A helical surface that mixes exposed hydrophobic side chains with arginines and asparagines poses a double problem: a binder must cover the nonpolar groups without stripping water from polar groups that it cannot pair. Here the surface belongs to a DUF4469 domain-containing protein from Sphingobacterium, and the binder is a nanobody. All structures and outcomes described are computed predictions, not measurements.

The target sequence is: MAKQESLVKIRGTIGDLSFSKHRERGYEVRMKGGVDRARIMSDPNFERTRENMSEFASATQMAKVIRLQLNNLSRGVADKSFRNRLVSTVYRIQKADTVSPRGQRTFRPENSGQLKGLEINGASSLRFMFGGDLPTAYDRSSGEVTLNIPEFNPREKVTLLEGATHVQFTLAAVEQALDMDDLPRPEVQHSSYIPLIGVHQAETIQVNLPPATDKVVYILVGISTYQEANGAFYPLKNNPHNALTIVDVDLP

The starting nanobody is: QVQLQESGGGLVQPGGSLRLSCAASGFDFFDSLLSWVRQAPGEGREWVSSIMVLVGETYYADSVKGRFTIARDNVKNTLYLLMDSLKSDDTAVYYCARRPILDPSQGFSWGQGTQVTVSS

Computed backbone of the complex, before any changes:
Amino acid sequence: MAKQESLVKIRGTIGDLSFSKHRERGYEVRMKGGVDRARIMSDPNFERTRENMSEFASATQMAKVIRLQLNNLSRGVADKSFRNRLVSTVYRIQKADTVSPRGQRTFRPENSGQLKGLEINGASSLRFMFGGDLPTAYDRSSGEVTLNIPEFNPREKVTLLEGATHVQFTLAAVEQALDMDDLPRPEVQHSSYIPLIGVHQAETIQVNLPPATDKVVYILVGISTYQEANGAFYPLKNNPHNALTIVDVDLP
Amino acid sequence: QVQLQESGGGLVQPGGSLRLSCAASGFDFFDSLLSWVRQAPGEGREWVSSIMVLVGETYYADSVKGRFTIARDNVKNTLYLLMDSLKSDDTAVYYCARRPILDPSQGFSWGQGTQVTVSS
Repeated sequence: MAKQESLVKIRGTIGDLSFSKHRERGYEVRMKGGVDRARIMSDPNFERTRENMSEFASATQMAKVIRLQLNNLSRGVADKSFRNRLVSTVYRIQKADTVSPRGQRTFRPENSGQLKGLEINGASSLRFMFGGDLPTAYDRSSGEVTLNIPEFNPREKVTLLEGATHVQFTLAAVEQALDMDDLPRPEVQHSSYIPLIGVHQAETIQVNLPPATDKVVYILVGISTYQEANGAFYPLKNNPHNALTIVDVDLP
Repeated sequence: QVQLQESGGGLVQPGGSLRLSCAASGFDFFDSLLSWVRQAPGEGREWVSSIMVLVGETYYADSVKGRFTIARDNVKNTLYLLMDSLKSDDTAVYYCARRPILDPSQGFSWGQGTQVTVSS
């Protein structure tokens, strides 16, 4: 069995470097070619770097799983930094693994709580866009997830954007996937299109997950801006205004 | 196109200090394992130090631990090696090298190197 924890076991040649397994030093990297002139392969402390690179590669694969679960939700919202921020968070979650040996620490579902508060759009947070409370509730036994949008005056609570006439809240919930073999997709519900003029009456929206799931659940809330023209709603072109946040991570 | 340009080498007496720089462009600086690798006359390349830029984790060969510090400047996209308590054994050409972290199939890209000479 390979000693690497990553989804991809590396053997063979990549660029000028060759990957191999050594009995005493683990997986090694050496310069490609007929003559081994690189001493990088002979340093036993490079093994510690390879161990952490293996854990980091594992983090990139788990981050990809999460990103693919959220792909349709994150389109048009995610900023350029989202992938890297997610990898960094997953890597920190892996470091919390006290069960596995060094070099083999992995993402354990019980440590998922650090995903709470992750902004899909690093340039515009839910709190920036909406100054009120957006309480959510989740009943694991029934699978019911709700978002209670309060009565509010948009002039007081919503960050005003040139050209916006309406906002819409999004509630999403999803069972955590741990690999590519089983990728649950989010259950998604949207509020009405809320005009930025007047006072919006309280509104509850709901999604339903499988009852009594034994999986970690992510709950997400977002806000998106629109311009209404001739009875149709058009998203504003500017990503810095839409927000989507993991507001809760529920452990079974 | 990956570009790595080292500078800051020179002649220094034993016990002295130098700071090496590596200006980096043509790739996502945060998606990088950046490394210093040195090559003494007549020897193969020896790994010195690495940093995973995104998370800031640093790694050192035993021969330099406690004397050398790897650092980066995320605004200037620059890698540094701060070398203290230099010894004659530290005499080498020092190379900056980069490997992407998020695509494990890619290999290292290398700079041209900068000469460090430690002699009395």

Numbering is sequential along each chain. Initially, the binder's Met52, Leu54 and Val55 in CDR2 and Ile101 in CDR3 gather around target Phe56, while its Leu33 and Arg99 meet target Met53. Each round mutates the template, meaning the best design so far.

In round 1, Leu33Arg in CDR1 and Ile101Met in CDR3 are together expected to weaken the complex. Leu33 rests against target Thr49 and Met53, and Ile101 against target Phe56, but the variant cannot be placed reliably. Burying a charge in this largely nonpolar patch may be costly, although the two mutations are not separated.

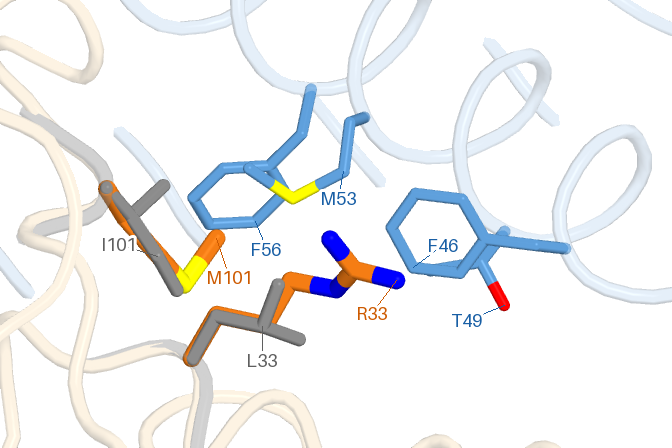
Leu33Arg and Ile101Met are overlaid on the earlier pose, with old side chains gray, new ones orange, and target Phe46, Thr49, Met53 and Phe56 blue. Dashes in these pictures mark polar contacts in a single prediction; only those that persist from model to model count as bonds in the text.

If Val55Ile is made in CDR2, as in round 2, predicted binding goes down. Valine fits against target Phe56 and Tyr91, whereas isoleucine yields no dependable arrangement. Both are branched and hydrophobic, which suggests little room for the extra carbon.

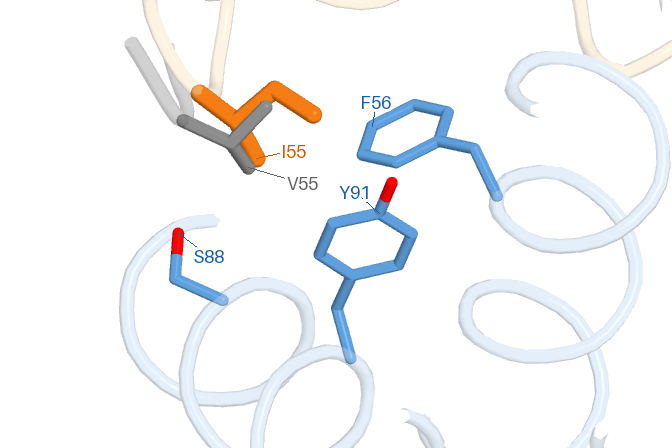
Val55Ile is shown beside target Phe56, Ser88 and Tyr91.

In round 3, modelled binding after Met52Leu in CDR2 and Gln106Met in CDR3 is worse than that of the template. Met52 lies against target Asn52 and Phe56, while Gln106 has no persistent partner. The variant's placement is uncertain, so suspicion falls on position 52 only because it sits in the interface.

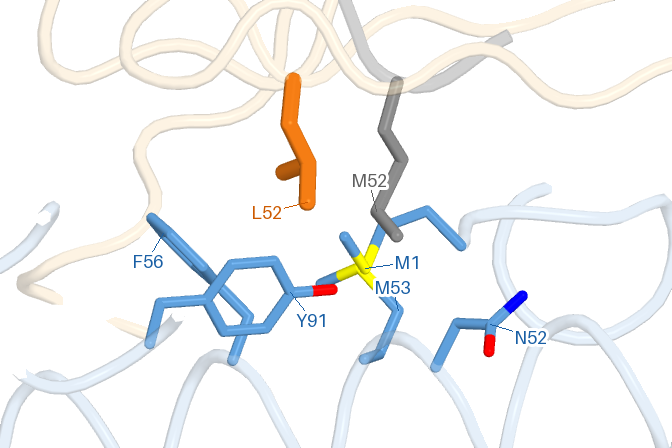
Met52Leu is shown near target Asn52, Met53, Phe56 and Tyr91.

The round 4 variant pairs Met52Leu with Phe30Ile in CDR1, and its predicted affinity is decreased. Phe30 only grazes target Asn84, and again no clear binding mode emerges. The shared mutation suggests that branched leucine fits less well than flexible methionine, though it is never tested alone.

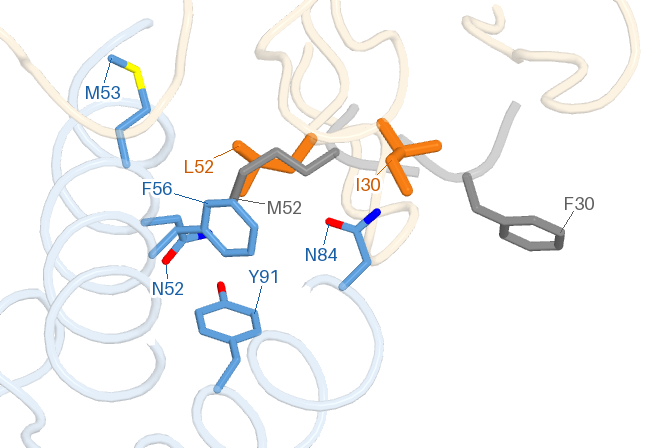
Met52Leu and Phe30Ile appear with target Asn52, Met53, Phe56, Asn84 and Tyr91.

Where Leu33Met and the CDR2 mutation Tyr59Ser are made, in round 5, computed affinity slips. Tyr59 covers target Thr49 and Asn52 and hydrogen bonds to the latter. Serine is probably too short to do the same, and methionine may disturb the fit of position 33 against target Met53. No trustworthy structure distinguishes these possibilities.

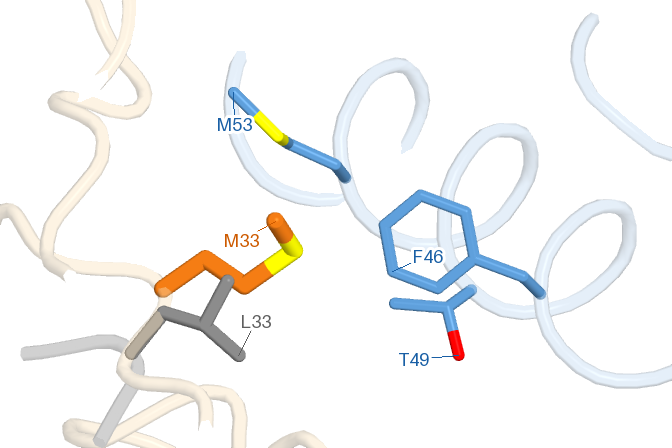
Leu33Met is shown with target Phe46, Thr49 and Met53.

In round 6, Arg99Leu in CDR3 is expected to strengthen the complex greatly. Both residues contact target Met53, but leucine offers the methionine a wholly nonpolar partner, presumably avoiding the cost of desolvating a guanidinium group. The binder repositions, and this variant becomes the template.

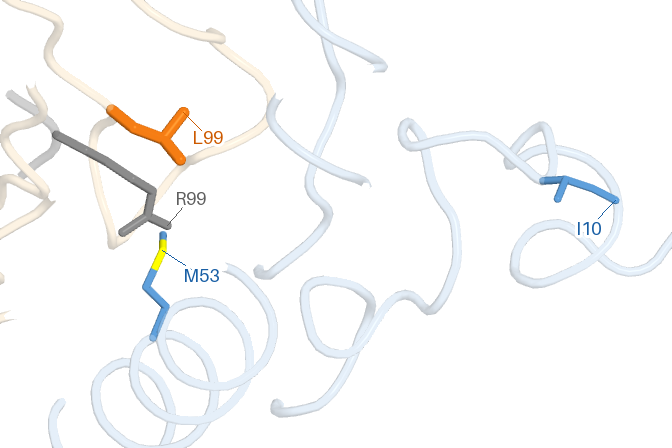
Arg99Leu is shown with target Ile10 and Met53.

If Phe30Gly in CDR1 and Pro104Ile in CDR3 are added, in round 7, predicted binding goes up. Neither position makes firm contact: Phe30 brushes target Phe56 and Asn84, and glycine only Phe56, while Pro104 skims target Met53, and isoleucine Arg37 as well. The benefit may be indirect, since the binder resettles, its Asp31 forming a salt bridge with target Arg83, its Met52 reaching target Met53 and its Leu54 target Ser88. Both mutations are carried forward.

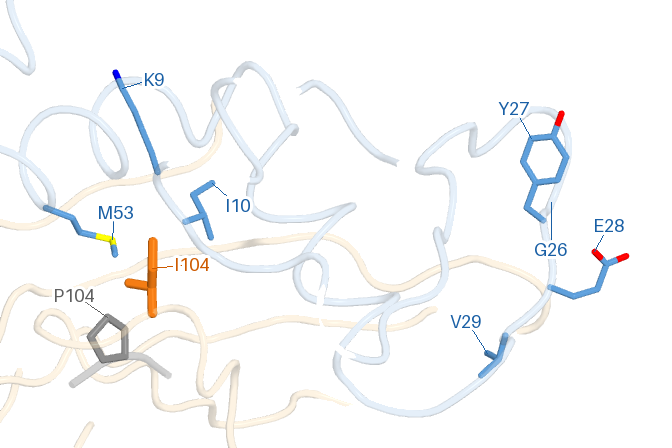
Pro104Ile is shown near target Lys9, Ile10, Tyr27 and Met53.

In round 8, modelled binding after Leu33Phe and the CDR3 mutation Phe108Glu is far worse than that of the template. Leu33 now nestles among target Phe46, Thr49 and Met53, and Phe108 lies on target Arg37 and Ile40. The variant has no credible placement. A ring may crowd the first site, a carboxylate may forfeit nonpolar contact at the second, or both may contribute.

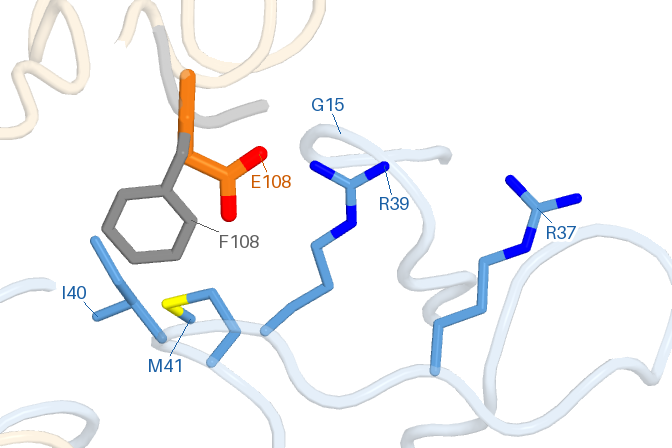
Phe108Glu is shown near target Arg37, Arg39, Ile40 and Met41.

The round 9 variant carries the reversion Ile104Pro, and its predicted affinity is sharply decreased. Proline actually settles against target Arg37, which isoleucine merely brushes, but the binder moves, breaking the bridge from Asp31 to target Arg83 and parting Leu102 from target Ala57. Ile104 therefore matters in this background, perhaps because proline restricts the shape of the loop.

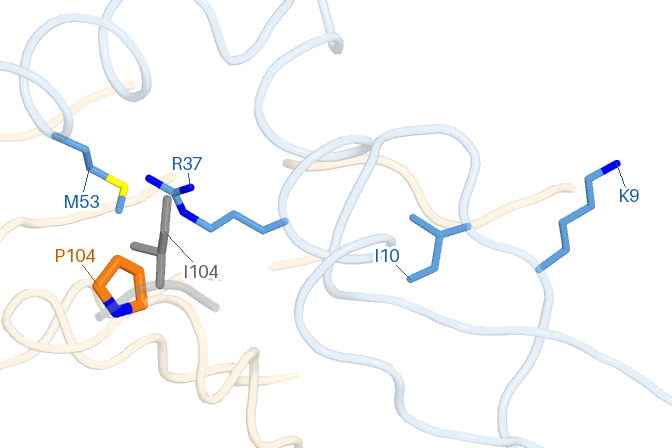
Ile104Pro appears with target Lys9, Ile10, Arg37 and Met53.

Where Phe108Trp is made, in round 10, computed affinity is roughly preserved. In a shifted pose, the indole keeps target Arg37 and Ile40 and also reaches Phe46. This site seems to accept either aromatic ring, but the added contact brings no clear benefit, and the template retains phenylalanine.

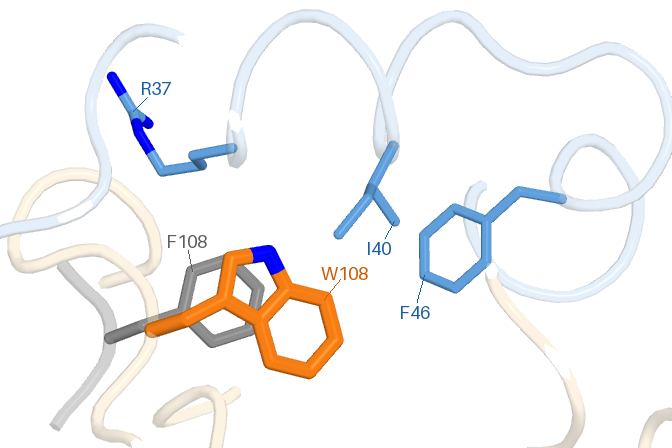
Phe108Trp is shown with target Arg37, Ile40 and Phe46.

In round 11, Leu102Trp in CDR3 is expected to weaken the complex severely. Leucine sits on target Ala57 and Thr60, whereas tryptophan leaves both and only grazes target Arg83, suggesting that it is too bulky. As the binder moves, Ile104 closes on target Met53, but Met52 loses target Met53 and Tyr91, and Leu54 loses target Ser88.

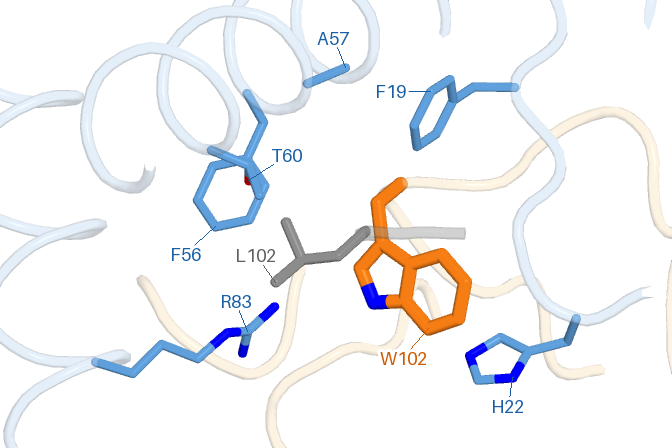
Leu102Trp is shown near target Phe56, Ala57, Thr60 and Arg83.

If Val55Phe is made, in round 12, predicted binding goes down steeply. Valine is now bordered by target Phe56, Ser88 and Tyr91, and the variant finds no convincing fit. Together with Val55Ile, this points to a site limited by space.

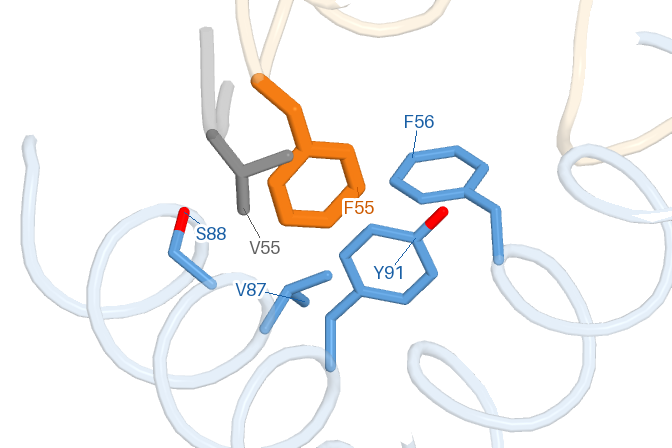
Val55Phe appears with target Phe56, Val87, Ser88 and Tyr91.

In round 13, modelled binding after Gly30Leu and Ile104Pro is far worse than that of the template. Position 30 trades a glancing contact with target Phe56 for one with Asn84, and position 104 still skims target Arg37 and Met53. The displaced binder loses the bridge to target Arg83, the contact of Leu54 with target Ser88, and a hydrogen bond from Glu57 to target Asn52. Because Ile104Pro alone is so costly, Leu30 cannot be judged.

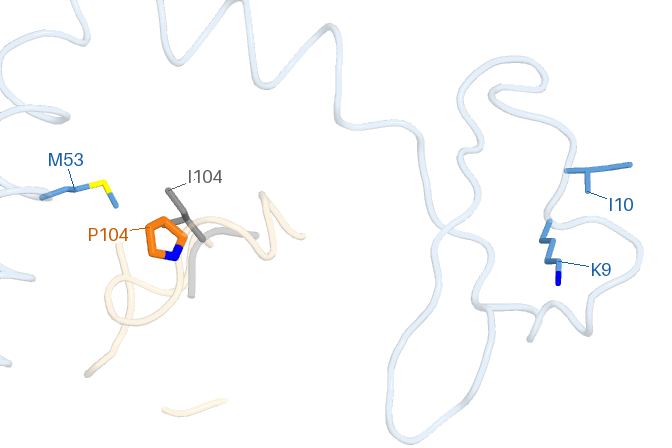
Ile104Pro is shown with target Lys9, Ile10 and Met53.

The round 14 variant combines Pro100Asp and Asp103Arg in CDR3, and its predicted affinity is increased. Neither position holds a lasting target contact before or after, and the pose adjusts so that Leu54 leaves target Ser88. The contacts do not explain the gain, although altered loop flexibility or charge might. Both mutations enter the template.

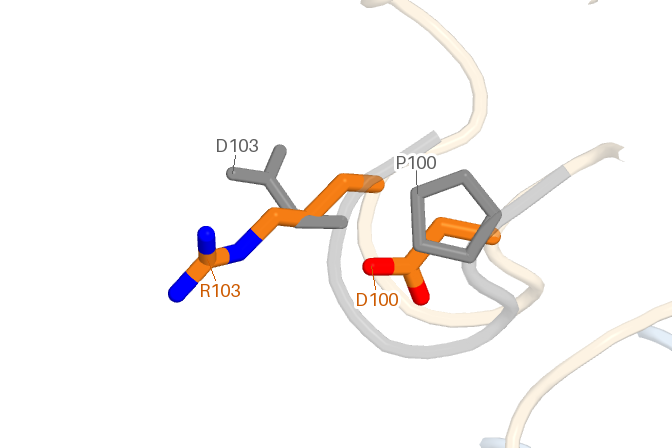
Pro100Asp and Asp103Arg are shown, with no target residue near enough to draw.

Where Ser50Phe and Tyr59Phe are made in CDR2, in round 15, computed affinity slips. Ser50 lightly touches target Phe46 and Thr49, and its replacement presses on Phe46. Phe59 keeps target Arg48 and Thr49 but loses Asn52, having no hydroxyl for the hydrogen bond. The binder also moves, separating its Leu33 from target Phe46, its Val37 from target Ile40 and its Arg45 from target Asp36. Either the missing hydroxyl or the new bulk could be responsible, and neither mutation is kept.

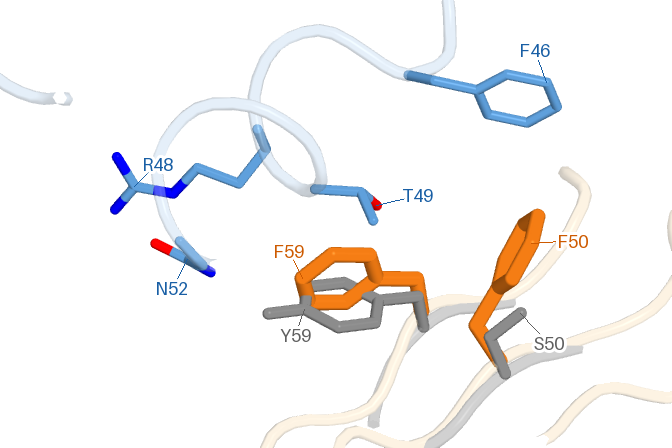
Ser50Phe and Tyr59Phe appear with target Phe46, Arg48, Thr49 and Asn52, the old binder overlaid on the new pose.

The best design overall is that of round 14, carrying Phe30Gly, Arg99Leu, Pro100Asp, Asp103Arg and Pro104Ile. It is predicted to bind far better than the starting nanobody, through a confidently modelled interface.

Its sequence is: QVQLQESGGGLVQPGGSLRLSCAASGFDFGDSLLSWVRQAPGEGREWVSSIMVLVGETYYADSVKGRFTIARDNVKNTLYLLMDSLKSDDTAVYYCARLDILRISQGFSWGQGTQVTVSS

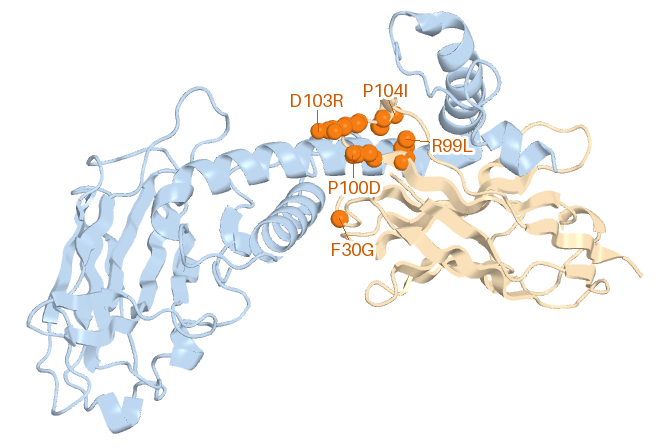
The final complex shows the target in pale blue, the binder in pale orange, and side chains that differ from the start as orange spheres.

The predictions favor moderately sized nonpolar side chains over target Met53, Phe56 and their neighbours, supplied by binder Leu33, Met52, Leu54, Val55, Leu99, Ile101 and Leu102. Single mutations give the clearest support to leucine at 99 and 102 and valine at 55. Beside this core, binder Trp47, Trp110 and either phenylalanine or tryptophan at 108 cover target Ile40. The favored design also pairs the polar groups: binder Glu57 and Tyr59 hydrogen bond to target Asn52, while binder Asp31 and Arg45 form salt bridges with target Arg83 and Asp36, respectively.

The predictions disfavor arginine at 99, added bulk at 55 or 102, and proline at 104, with less certain warnings against replacing Leu33, Met52 or Tyr59. They also favor Ile104 and the Asp100 and Arg103 pair, which make little or no contact, suggesting that this target rewards the way CDR3 presents its side chains as well as their chemistry.